Q: Which surface of the HMA domain-containing protein from Pseudomonadota does this antibody Fv cover?

Target: MPTTTLVITGMQSDDCLRTVMNAIQDLPCIGYVDVSMTTGEATIEHTPMVSEGDIRAAIEGAGFPTK

Starting Fv: VH: QVQLVQSGAEVKKPGSSVKVSCKASGGSVSDDNIGWVRQAPGQGLEWVGSVFAFFDKINYARKFQGRVTITADKSSNIAYMELTSLRFEDTAVYYCARQKRYRVSDNSGGPSYIIDVWGQGTTVTVSS VL: QSALTQPPSASGSPGQSVTISCTGTYNDIGDYDHVSWYQQHAGKVPKLMIFEVSLRPSGVPDRFSGSKSGNTASLTVSGLQAEDEADYYCSSTNINTDRIVFGGGTKLTVL

Folding the sequences together gives this model.
């Protein structure tokens, strides 16, 4: 099962979390999203139709660097 | 942007079956979690079931178990809901929808589903 | 019976705040942890207004807010406007069965 694990940096408020979740929500082919604002860790289950690069680009396009 | 377009209205007799289609554009029905929700006239929303074909995950509401089959055809990019042994109370608008599962692990509790894209609905009328 | 109970109606005057409740009635409460809220105008498809108890999708005004206390989730509509007149549904996921449940709906009337 394709799973991307990454760290989102710069989330300091509920507004930041909302923005990140909205960016991921707009992607197709996402099965499950688990995000921690405390650690920045995110686990995303998805299909191969969406790459880790696509996920990172969506989050980074919303203003939040990823590791 | 994902859009879901459904087949047209159906009039069916009691005891027959209906198969409603839901075509995706800007996305893939096999690579998304496609759910079905119905709404009888003047009534609330009632979840019917879902399929996430890529992961071989199918789930039906207990009420519909044994009467409903939900599928997704990758080649045509169409999802289907077939409801058999129709009764008068199955008269409703049937929506297909994209479901997503989310969790914020900082919060207490488990994951939840949302429905973020809805088809326009298909009216199914069961009458003699 | 529905595992999520909503009042059948609510009302308020323009500019006021209205709170709509959604209470889990299932005796295994951990099954219905997080709530989403949907708005449906007459003759229209539902629209997601709140997810994960309190998060707003893009384009939803901040006068819509959500909260949870115990097994009761609340949707608050502040600065009530005529366009807020609609049916509102809460929804949750049974974590044991992975099934979605809707509340019975609340008809919000703007006086």
């Amino acid at each position: 099962m394709p799973t991307t694990t990454l760290v989102i940096t710069g989330m300091q408020s509920d507004d930041c979390l909302r923005t990140v979740m909205n960016a991921i929500q707009d992607l197709p082919c996402i099965g499950y999203v688990d995000v921690s604002m405390t650690t920045g860790e995110a686990t995303i289950e998805h299909t191969p139709m969406v790459s880790e690069g696509d996920i990172r680009a969506a989050i980074e396009g919303a203003g939040f660097p990823t590791k | 942007q994902v859009q879901l377009v459904q087949s047209g209205a159906e009039v069916k007799k009691p005891g027959s079956s209906v198969k409603v289609s839901c075509k995706a554009s800007g996305g893939s029905v096999s690579d998304d979690n496609i759910g079905w929700v119905r709404q009888a006239p003047g009534q609330g929303l009632e979840w019917v079931g879902s399929v996430f074909a890529f992961f071989d995950k199918i789930n039906y509401a207990r009420k519909f178990q044994g009467r409903v089959t939900i599928t997704a055809d990758k080649s045509s990019n169409i999802a289907y809901m077939e409801l058999t042994s129709l009764r008068f109370e199955d008269t409703a608008v049937y929506y297909c929808a994209r479901q997503k599962r989310y969790r914020v692990s900082d919060n207490s509790g488990g994951p939840s589903y949302i429905i973020d894209v809805w088809g326009q609905g298909t009216t199914v009328t069961v009458s003699s | 019976q529905s595992a999520l109970t909503q009042p059948p109606s609510a009302s308020g005057s323009p500019g006021q705040s209205v709170t709509i409740s959604c209470t889990g009635t299932y005796n295994d409460i951990g099954d219905y942890d997080h709530v989403s809220w949907y708005q449906q105008h007459a003759g229209k498809v539902p629209k997601l207004m709140i997810f994960e108890v309190s998060l707003r999708p893009s384009g939803v005004p901040d006068r819509f807010s959500g909260s949870k206390s115990g097994n009761t989730a609340s949707l608050t509509v502040s600065g009530l406007q005529a366009e807020d007149e609609a049916d509102y549904y809460c929804s949750s996921t049974n974590i044991n069965t992975d099934r979605i449940v809707f509340g019975g709906g609340t008809k919000l009337t703007v006086l």

A: It covers a helix, the following loop and the exposed strand from G31 to S36, which CDR-H3 pairs with. CDR-H1 and CDR-H2 reach toward T47 and the N-terminus. Binder residues carry VH or VL, numbered sequentially along each chain; unmarked residues are the target's. All structures and effects on binding are predictions, presumably reasonable but unmeasured.

Q: What does VH D106→Q do?

A: The aspartate hydrogen-bonds to S36, T38 and the backbone of M37 and T38. This candidate comes out behind in the prediction. Glutamine keeps no steady contact, suggesting that a short carboxylate suits this cluster of donors better.

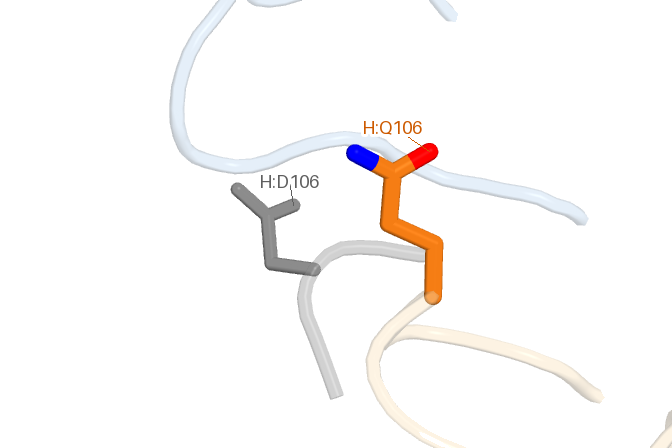
VH D106→Q, with no target residue near enough to draw; close-ups show old side chains gray, new ones orange and target residues blue. Only one of the repeated predictions is pictured each time, with dashes for its possible hydrogen bonds; the text counts only contacts that most of the models share.

Q: And VH F54→L + VH D116→S?

A: The phenylalanine rests on P2, T47 and P48, the aspartate on Q25. The pair is computed to be unfavorable, with no reliable pose. Losing a ring against prolines may matter, but neither mutation is isolated.

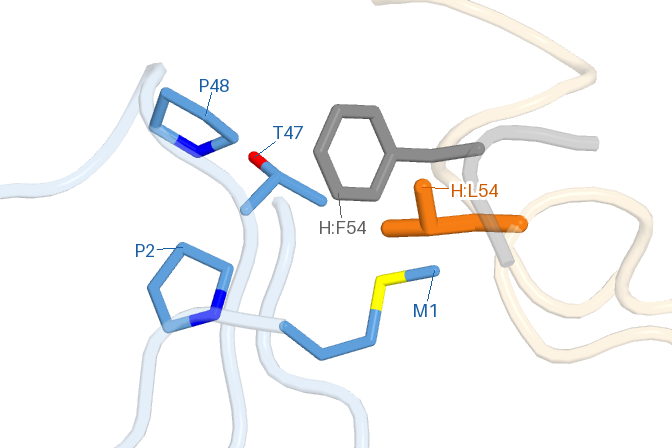
VH F54→L with M1, P2, T47 and P48.

Q: What about VH F55→I?

A: That ring lies against M1, H46 and T47. Replacing it is expected to hurt. The binder's placement becomes uncertain; perhaps branched isoleucine cannot cover the same surface.

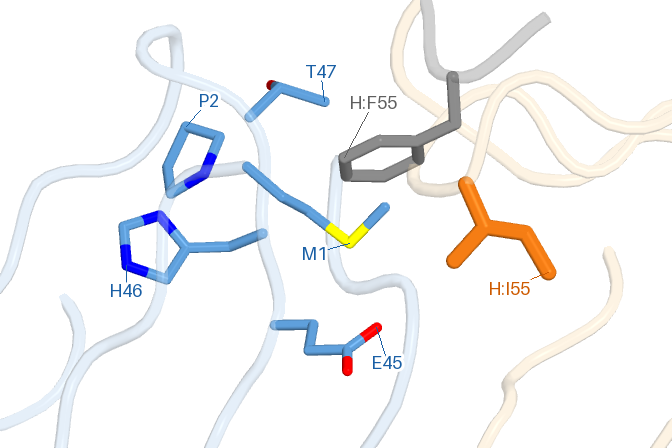
VH F55→I on the earlier pose, with M1, H46 and T47.

Q: How does VH Y102→K + VH D106→Y fare?

A: The tyrosine touches M21, Q25 and V33, while the aspartate bonds to the S36–T38 stretch. The candidate comes out far behind in the prediction. No dependable pose emerges, possibly because two CDR-H3 anchors change together.

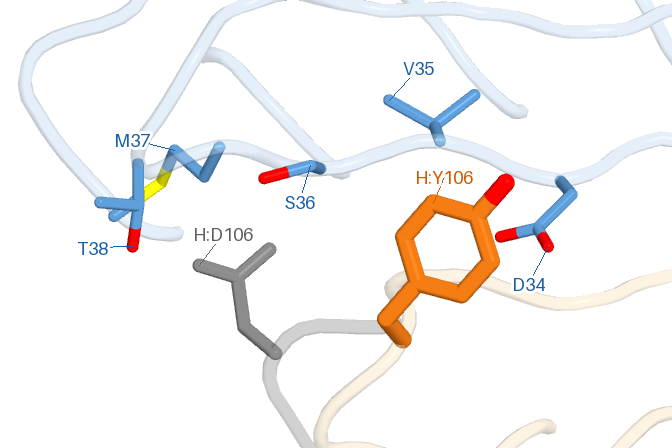
VH D106→Y on the earlier pose, with S36, M37 and T38.

Q: What happens with VH D31→W?

A: The aspartate sits against C29, T47 and M49. Tryptophan is computed to be unfavorable. It touches the same residues, so its bulk reaches nothing new, and the contacts leave the decline unexplained.

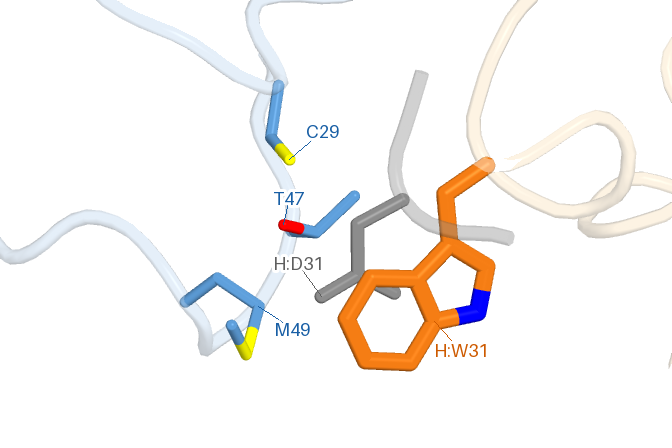
VH D31→W with C29, T47 and M49.

Q: And VH D31→Y + VH R101→N?

A: Alongside that aspartate's contacts, the arginine lies on Y32 and pairs its backbone with V33. These mutations are expected to hurt badly. The pose is too uncertain to read, and either could be responsible.

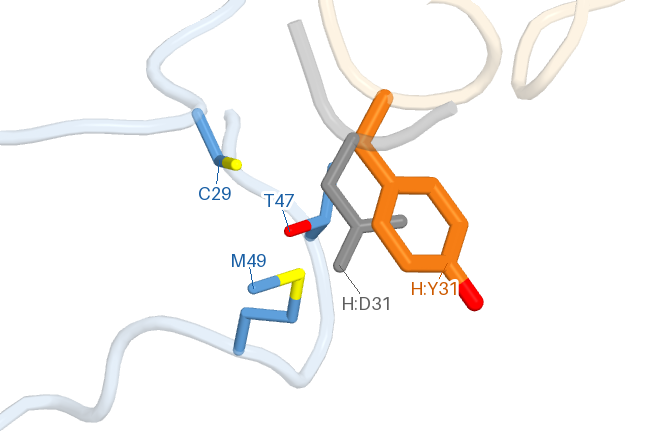
VH D31→Y with C29, T47 and M49.

Q: What about VL L55→T?

A: The leucine only grazes M21. The candidate comes out far behind in the prediction, without a trustworthy pose. So faint a contact does not explain this; leucine might support the shape of its loop.

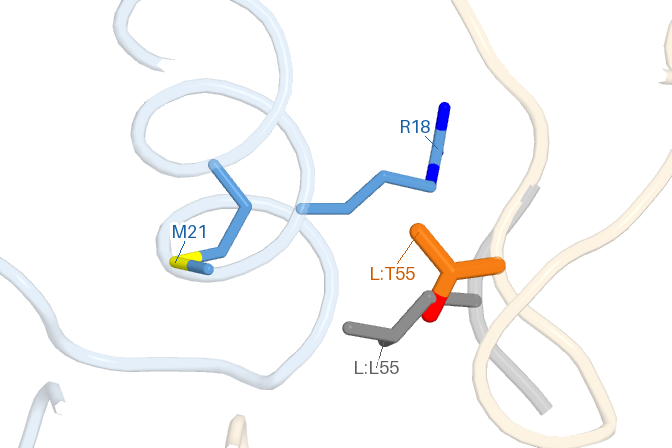
VL L55→T with R18 and M21.

Q: What does VH K57→L + VH K100→R do?

A: VH K57 has no steady contact; VH K100 hydrogen-bonds to the backbone of Q25 and L27. The pair is computed to be strongly favorable and becomes the current lead. Arginine adds bonds to the I24 and I30 backbone and packs against I30, while leucine stays off the target. Arginine's multiple donors plausibly suit the carbonyls at the helix end, though its contribution is not isolated.

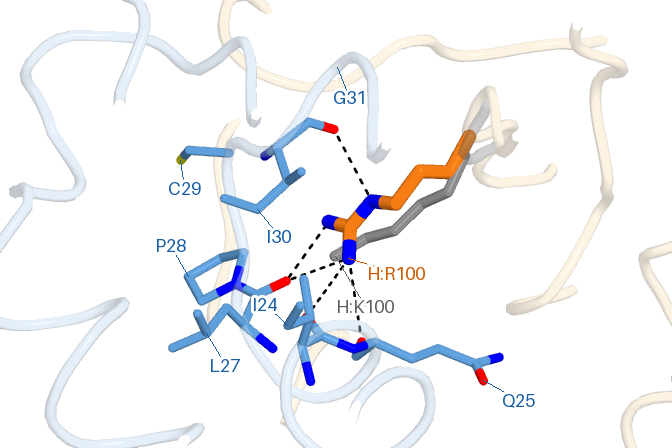
VH K100→R with I24, Q25, L27 and I30.

Q: From there, VH D31→R + VH P111→A?

A: The aspartate now also hydrogen-bonds to T47, and the proline rests on Y32. The combination is expected to hurt greatly. Arginine touches only P28, and alanine loses Y32. Either loss could matter, as could a looser CDR-H3 without proline.

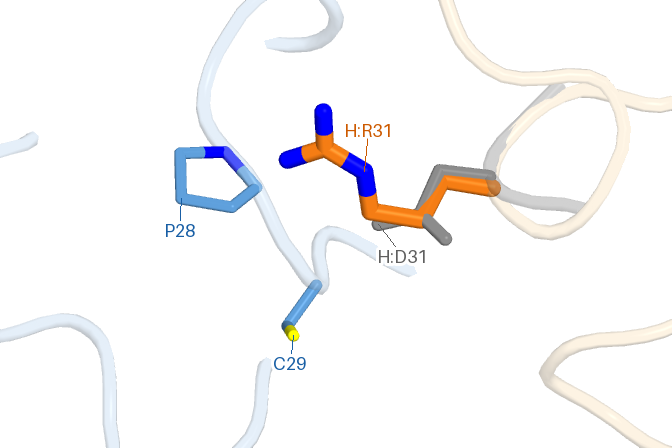
VH D31→R with P28 and C29.

Q: How about VH F55→D?

A: In the current lead, the ring contacts M1 and T47. Aspartate comes out behind in the prediction. It lands near E45, where like charges probably repel, and CDR-H1 loses hydrogen bonds to T47 and C29. With the isoleucine result, this suggests the ring itself matters.

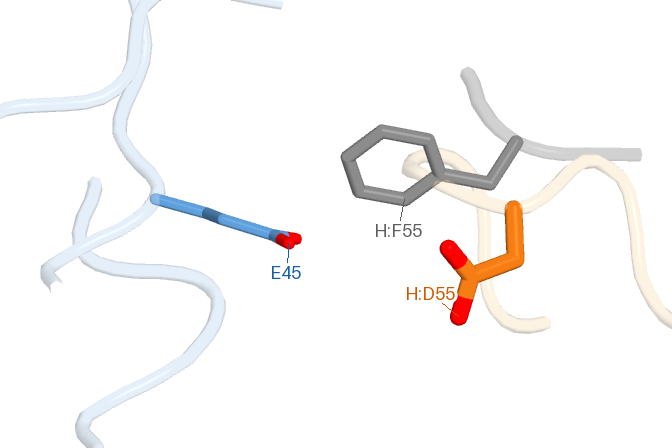
VH F55→D with E45.

Q: And VH A53→S + VH D116→N?

A: The alanine has no steady target contact, and the aspartate touches Q25. Together the mutations are expected to help, and both join the current lead. Serine stays off the target, while asparagine hydrogen-bonds to the Q25 backbone, although VH R100 loses its I24 bond. An amide can donate to a carbonyl where a carboxylate cannot, but serine may contribute too.

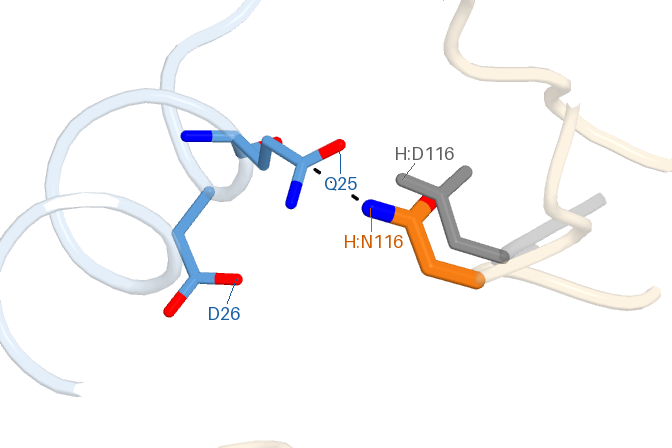
VH D116→N with Q25 and D26.

Q: What does VH D32→E change?

A: The aspartate hydrogen-bonds to the C29 backbone. Glutamate comes out ahead in the prediction and is carried forward. It keeps that bond; elsewhere, VH F55 gains H46 and VH N116 loses its Q25 bond. Extra reach may ease the fit, but the contacts offer no clear explanation.

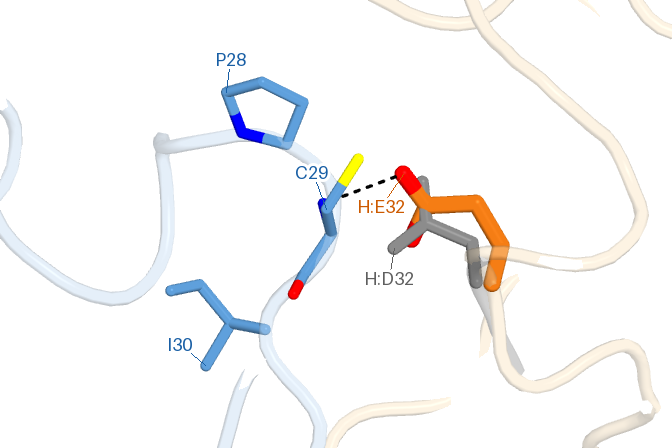
VH D32→E with P28, C29 and I30.

Q: What about VH R100→Q + VH Y102→F?

A: The arginine bonds to the backbone of Q25, L27 and I30, and the tyrosine now packs only against M21. The pair is computed to be strongly unfavorable. Glutamine loses the L27 bond, while phenylalanine touches M21, Q25 and V33. The missing charge or hydroxyl could each be responsible.

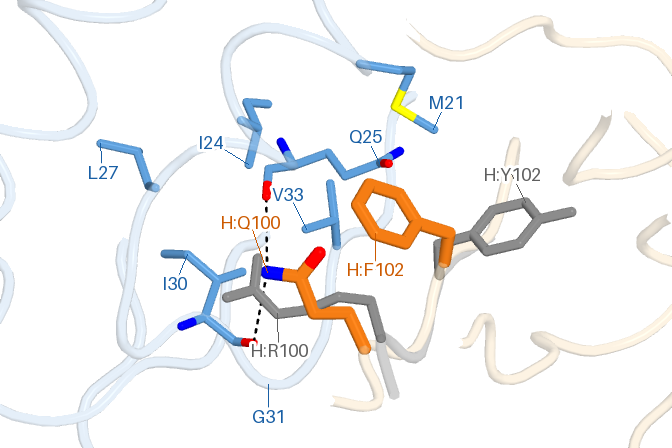
VH R100→Q + VH Y102→F with M21, Q25, L27, I30 and V33.

Q: And VH Y102→D alone?

A: This replaces the ring on M21 and is expected to hurt severely. Aspartate still touches M21 and gains a hydrogen bond to Q25, but placing a charge against methionine probably costs more than that returns.

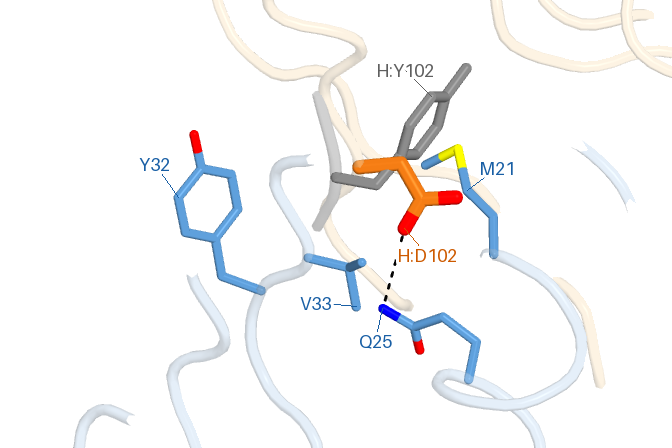
VH Y102→D with M21, Q25, Y32 and V33.

Q: How does VH Y102→T + VH R103→K fare?

A: Beside the tyrosine on M21, the arginine contacts Y32 and D34 and pairs its backbone with V33 and V35. The candidate comes out behind in the prediction. Lysine preserves those contacts, whereas threonine merely brushes its neighbors. Poorer packing is plausible, though lysine cannot be ruled out.

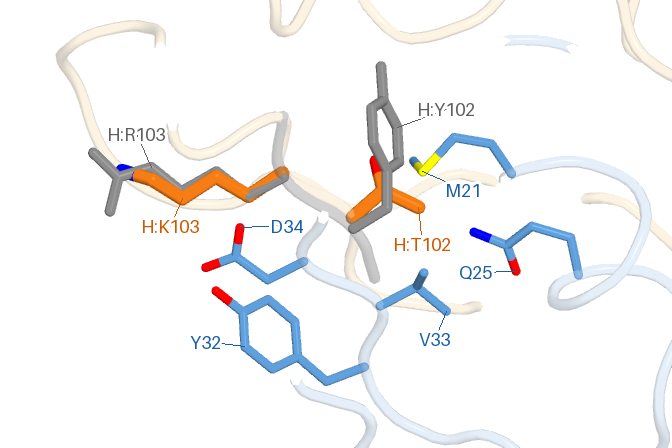
VH Y102→T + VH R103→K with M21, Y32, V33 and D34.

Q: What about VH F52→L + VH Y102→L?

A: The phenylalanine lies against G31 and T47, the tyrosine against M21. The combination is computed to be unfavorable. VH L52 scarcely reaches G31, while VH L102 contacts M21, Q25 and V33. Leucine may replace a flat ring poorly at either site.

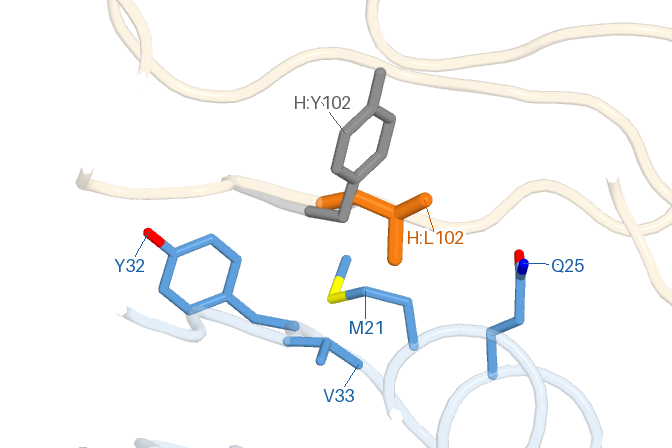
VH Y102→L with M21, Q25, Y32 and V33.

Q: Which design is best overall?

A: The one carrying VH D32→E + VH A53→S + VH K57→L + VH K100→R + VH D116→N. It comes out far ahead of the start in the prediction, with a confidently modelled interface.

Final Fv: VH: QVQLVQSGAEVKKPGSSVKVSCKASGGSVSDENIGWVRQAPGQGLEWVGSVFSFFDLINYARKFQGRVTITADKSSNIAYMELTSLRFEDTAVYYCARQRRYRVSDNSGGPSYIINVWGQGTTVTVSS VL: QSALTQPPSASGSPGQSVTISCTGTYNDIGDYDHVSWYQQHAGKVPKLMIFEVSLRPSGVPDRFSGSKSGNTASLTVSGLQAEDEADYYCSSTNINTDRIVFGGGTKLTVL

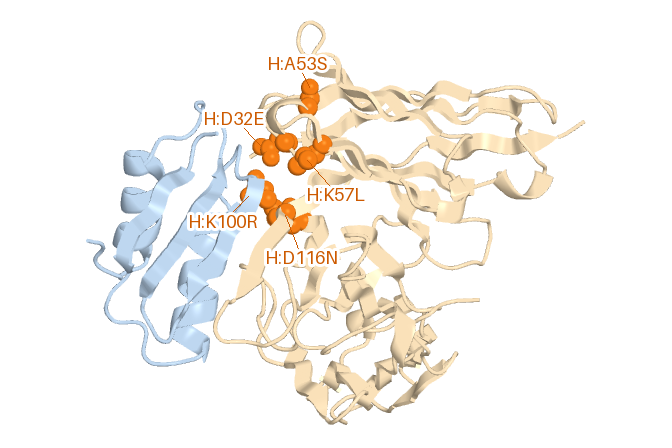
The final complex, with the target pale blue, the binder pale orange and changed side chains as orange spheres.

Q: What does this target want from a binder?

A: The predictions favor CDR-H3 backbone pairing with V33 and V35, flanked by side chains that bond to the target's exposed backbone: arginine at VH 100 for Q25, L27 and I30, aspartate at VH 106 for M37 and T38, and glutamate at VH 32 for C29.

They also favor tyrosine at VH 102 against M21, phenylalanine at VH 55 against M1 and H46, aspartate at VH 31 by T47, and leucine at VL 55. Support for keeping VH F52, VH F54, VH R101, VH R103 and VH P111 is less direct, coming from paired mutations, as does support for VH S53, VH L57, VH R100 and VH N116.

They argue against bulk at VH 31, trading interface rings for smaller or charged side chains, and placing an acid near E45.